# A nanobody against a bacterial sigma-70 region 4 protein

The starting design was a nanobody (VHH) set against a largely helical face of a bacterial protein containing an RNA polymerase sigma-70 region 4 domain. Every structure and change in binding described here was computed, and none was measured.

Target: MPDADDLIRRYCSKKDQAAFRRFYQHEAPRLWKYFVARGCDPDTAYDLLSESFLRFIQTVCKNPAAPLPLLYRIALNLRIDLHRRAQHWPVRMDPELLAAIPATESDPLAGETVLKAMQTLHGDEQNLLLMRYWIGLTHAEVAQAIGLPEGTVRRQAAAALHKLRGMLEP

Starting nanobody: QVQLVETGGGLVQPGGSLRLSCTASGFAVEFFTMTWYRQAPGKQRELVAVIYPFPNKTNYTDSVRGRFTISRDNTKNMVYLQMNSLKPEDTAVYYCNVRYSDSWGQGTQVTVSS

Residues are numbered sequentially along each chain, without an antibody scheme. In CDR1, Glu30 formed a salt bridge with target Arg21, Phe31 lay against target Phe20, Arg21 and Tyr24, and Phe32 covered target Phe53, Leu54 and Ile57. CDR2 and nearby framework residues gathered around target Trp89, while Arg99 and Tyr100 of CDR3 met target Asp47. Each round was compared with the baseline, the best design up to that point.

## CDR3 and CDR2 along the Tyr46–Ser50 helix

Round 1 introduced R99S in CDR3, which was expected to enhance affinity. Arginine had made a salt bridge with target Asp47 and a hydrogen bond to the backbone of target Gln87. Serine instead hydrogen-bonded to the side chain and backbone of target Ser50, and the nanobody settled into a different position. A small polar residue may have allowed a closer approach to the helix. R99S joined the baseline.

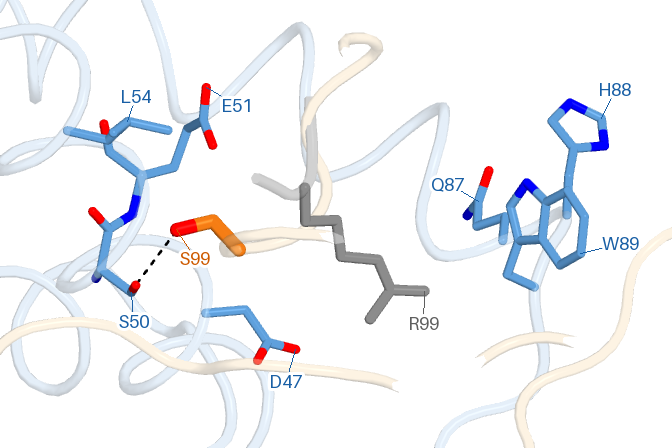
R99S near target Asp47 and Ser50, with the old side chain gray, the new one orange and target residues blue. Only one of the repeated predictions is pictured each time, with dashes for its possible hydrogen bonds; a bond that most other predictions lack is treated as absent in the text.

With Y52F in round 2, the modelled interface deteriorated. This CDR2 tyrosine had rested against target Tyr46 and Met93, whereas phenylalanine touched Val91 instead. The hydroxyl may have helped orient the ring, although it had no hydrogen bond to the target in this baseline. Tyr52 stayed.

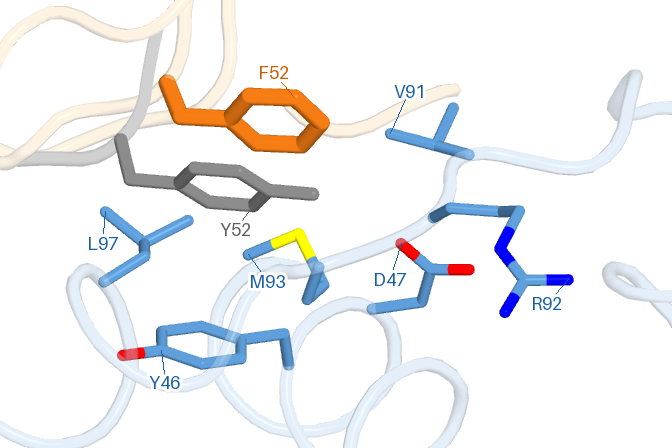
Y52F among target Tyr46, Val91 and Met93.

## CDR1 at target Arg21

E30D, in round 3, scored below the baseline. The shorter acid kept the salt bridge to target Arg21, and binder Phe54 even gained a backbone hydrogen bond to target Tyr46, so the contacts did not explain the decline.

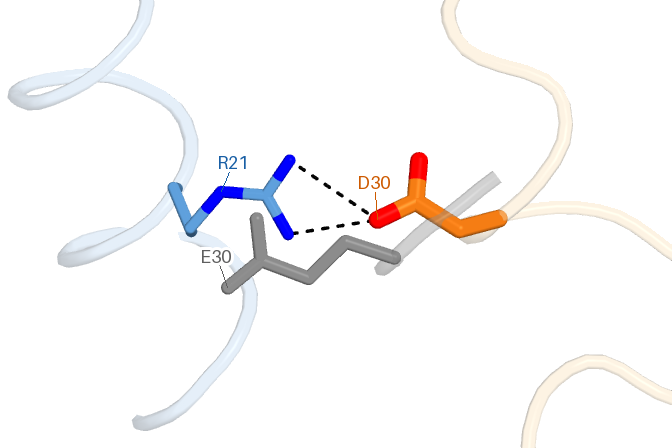
E30D beside target Arg21.

Round 4 tried E30M, which was predicted to bind far worse. Methionine cannot form a salt bridge with target Arg21, and its placement was too uncertain to interpret. Together, the two replacements suggested that both charge and reach mattered, and Glu30 was retained.

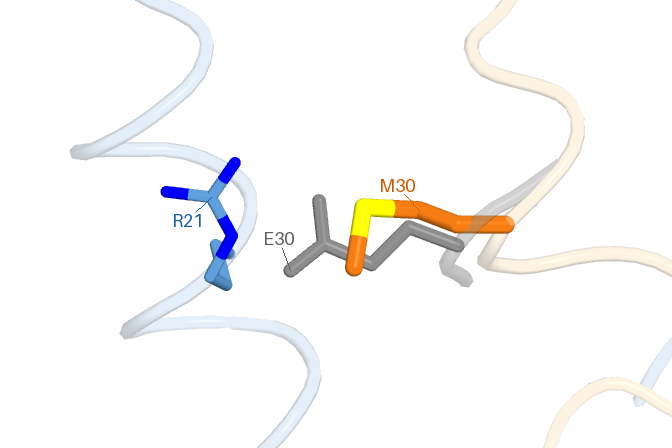
E30M and target Arg21.

## Aromatic and charged positions across the loops

In round 5, F54D in CDR2 was predicted to stabilize the complex greatly. Phenylalanine had leaned on target Ile101, while aspartate only grazed target Tyr46. As the nanobody repositioned, its Lys57 moved from target Leu97 to Tyr46, and its Tyr100 gained hydrogen bonds to target Asp47 and Glu51. The benefit probably came from this reseating more than from aspartate's own contact. F54D was carried forward.

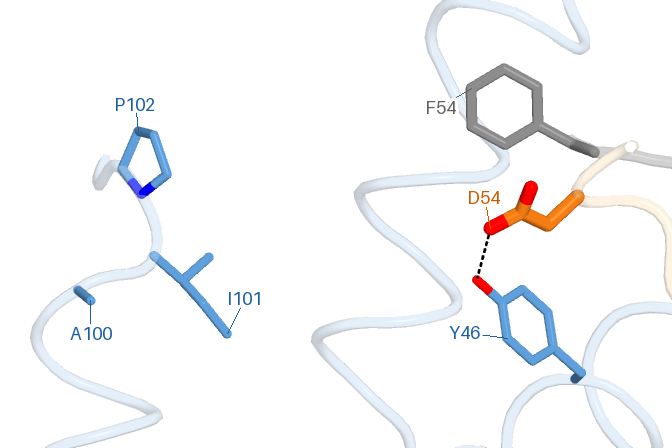
F54D with target Tyr46 and Ile101.

Round 6 combined F31Y/K57R, and the pair was predicted to bind better. Tyr31 kept the contacts with target Phe20 and Tyr24, including its backbone hydrogen bond to the latter, but left Arg21. Arg57, like the lysine before it, paired with target Asp43 and lay against Tyr46. Elsewhere, binder Thr33 gained a hydrogen bond to target Asp47, and binder Leu47 and Val50 gained contact with target Trp89. Neither mutation could be credited alone, and both entered the baseline.

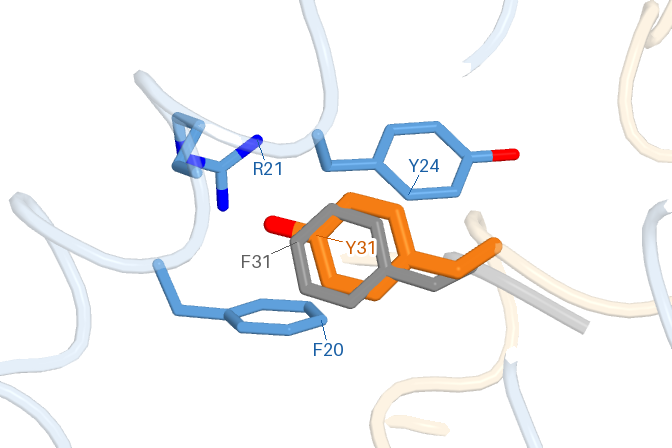
F31Y near target Phe20, Arg21 and Tyr24.

Y100F left predicted affinity essentially unchanged in round 7. Phenylalanine lost contact with target Leu82, including a hydrogen bond to its backbone, and picked up target Arg84. It still lay against target Asp47, Glu51 and Arg85, suggesting that the ring mattered more than the hydroxyl. The baseline kept Tyr100.

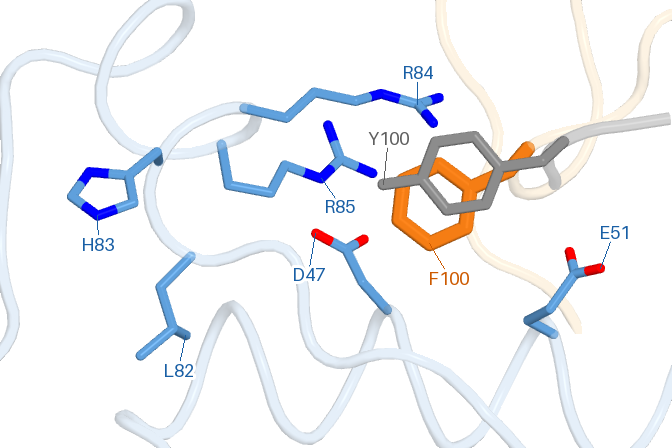
Y100F among target Asp47, Glu51, Leu82 and Arg85.

Round 8 made the reversion S99R, which was expected to reduce affinity. Arginine regained its salt bridge with target Asp47 but gave up serine's hydrogen bonds to target Ser50 and Arg85. Neighbouring binder Tyr100 also lost its backbone hydrogen bond to target Glu51 and its contact with Leu82. The ion pair apparently could not make up for that network, and Ser99 remained.

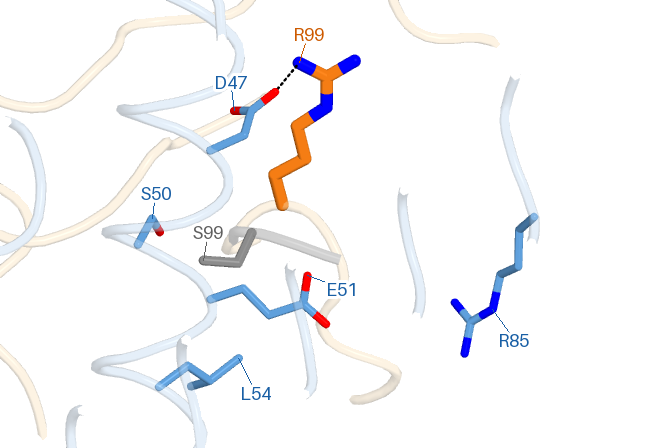
S99R near target Asp47, Ser50 and Arg85.

The modelled interface deteriorated sharply with Y31N in round 9. Asparagine preserved the backbone hydrogen bond and contact with target Tyr24 but no longer reached Phe20, and binder Tyr100 again loosened its hold. Both phenylalanine and tyrosine had spanned these target aromatics, so a large ring seemed to be what the site needed. Y31N was dropped.

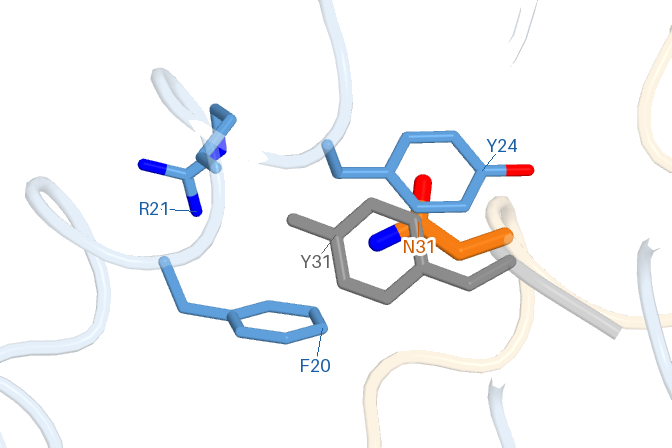
Y31N beside target Phe20 and Tyr24.

R57N, in round 10, scored far below the baseline. The short, neutral side chain lost the salt bridge with target Asp43 and the contact with Tyr46, and hydrogen-bonded to the backbone of target Arg92 instead. A long, positively charged residue, whether lysine or arginine, appeared better able to lie along the ring and reach the acid. Arg57 was kept.

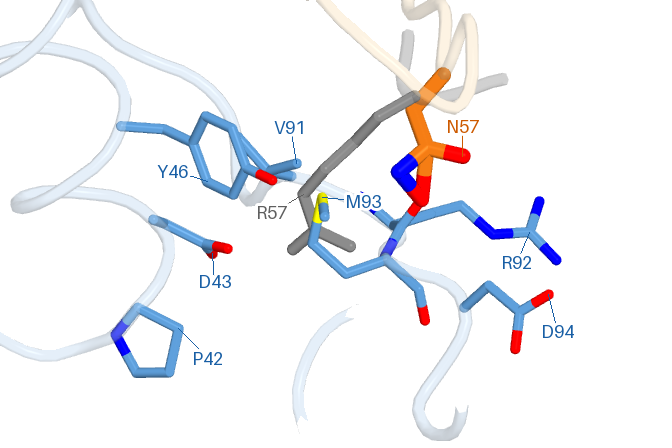
R57N with target Asp43, Tyr46 and Arg92.

## CDR1 and CDR3 around target Ser50

In round 11, F32N was predicted to destabilize the complex severely. Phenylalanine had covered target Ser50 and the hydrophobic patch of Phe53, Leu54 and Ile57, while asparagine offered only a hydrogen bond to Ser50. Binder Ser99 also lost part of its hold on that serine. Uncovering the patch was the likely cost, and the mutation was discarded.

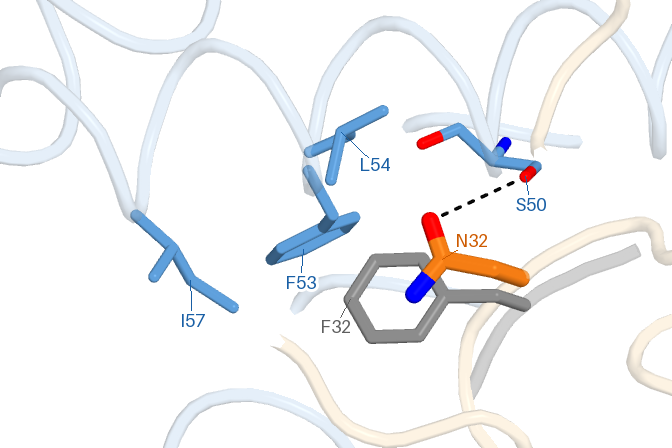
F32N facing target Ser50, Phe53, Leu54 and Ile57.

S99I followed in round 12 and was expected to reduce affinity greatly. Isoleucine touched only target Asp47, with none of serine's hydrogen bonds, and binder Thr33 lost its own bond to that aspartate. Like arginine, isoleucine was probably too bulky for serine's place, and it brought no compensating salt bridge. Ser99 stayed.

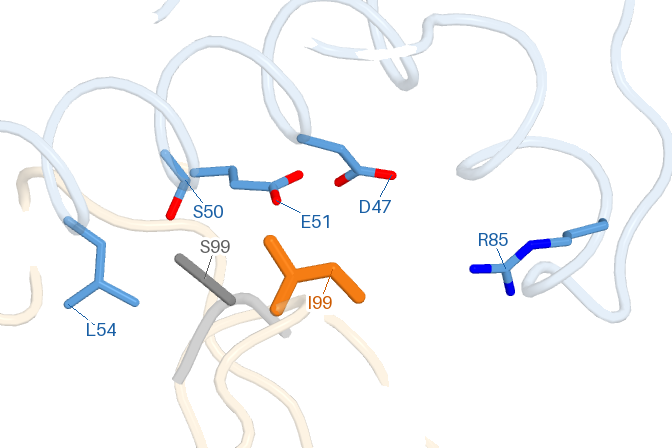
S99I near target Asp47, Ser50 and Glu51.

## The edge and centre of the interface

Round 13 paired F27Y/D54M and scored about level with the baseline. In CDR1, Phe27 had only brushed target Ile57, whereas tyrosine met target Leu54 and hydrogen-bonded to Gln58. Met54 kept aspartate's contact with target Tyr46 and added Pro29. However, the nanobody moved, and its Tyr31, Ser99 and Tyr100 lost hydrogen bonds. Gains and losses may have cancelled, and neither mutation was adopted.

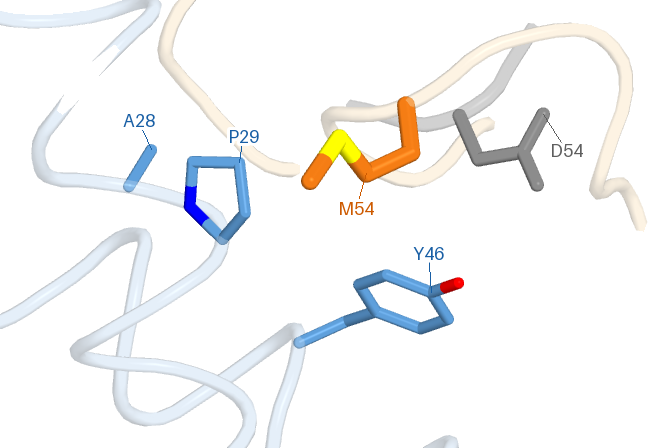
D54M near target Pro29 and Tyr46.

The combination S99R/Y100F in round 14 was predicted to bind worse. Arg99 again traded the hydrogen bonds to target Ser50 for a salt bridge with Asp47, while Phe100 lacked the bonds to target Glu51 and Leu82. The single mutations of rounds 7 and 8 pointed to arginine as the likelier cause. The baseline stood.

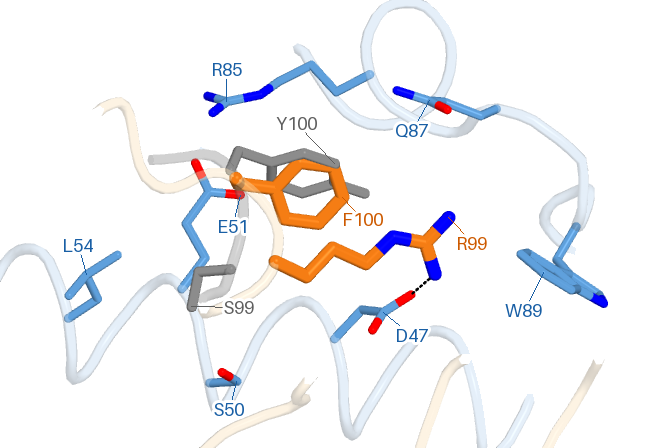
S99R/Y100F among target Asp47, Ser50, Glu51 and Arg85.

F32Y, in round 15, was predicted to destabilize the complex. Tyrosine still covered target Ser50, Phe53 and Leu54 but lost Ile57, and binder Tyr100 lost its backbone hydrogen bond to target Glu51. The added hydroxyl probably fitted this nonpolar patch poorly, so Phe32 was retained.

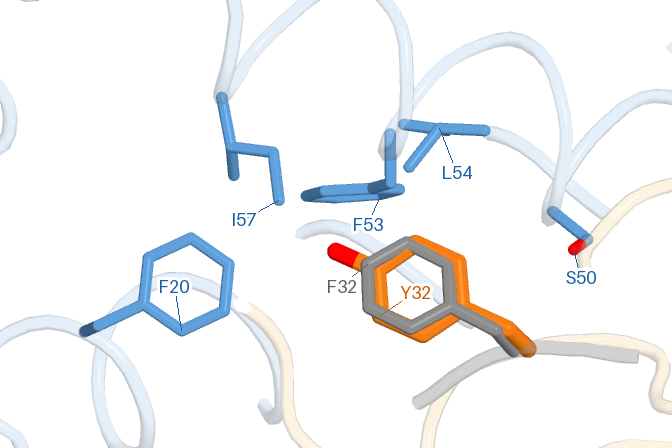
F32Y against target Phe53, Leu54 and Ile57.

## What the target asks of a binder

The best design was the round 6 baseline, carrying F31Y/F54D/K57R/R99S. It had a confidently modelled interface and was predicted to bind far better than the start.

Final nanobody: QVQLVETGGGLVQPGGSLRLSCTASGFAVEYFTMTWYRQAPGKQRELVAVIYPDPNRTNYTDSVRGRFTISRDNTKNMVYLQMNSLKPEDTAVYYCNVSYSDSWGQGTQVTVSS

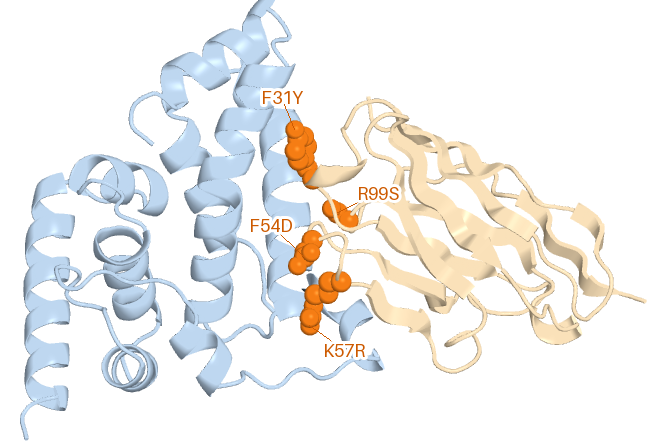
The final complex, with the target pale blue, the binder pale orange and the side chains that differ from the start as orange spheres.

In CDR1, the predictions favored glutamate at 30 for target Arg21, an aromatic ring at 31 across target Phe20 and Tyr24, and phenylalanine at 32 on target Phe53, Leu54 and Ile57. In CDR2, they favored tyrosine at 52 beside target Tyr46 and a long, positive side chain at 57 for target Asp43. Aspartate was preferred to phenylalanine at 54, though the level result with F27Y/D54M suggested that its charge was not essential. In CDR3, they favored a small hydrogen-bonding serine at 99 against target Ser50, and either tyrosine or phenylalanine at 100 beside target Glu51 and Arg85.

The predictions argued against bulk at 99, even with a salt bridge on offer, and against a shorter or uncharged residue at 30. They also disfavored added polarity at 32, removal of the hydroxyl at 52, and a short amide in place of the ring at 31 or the charge at 57.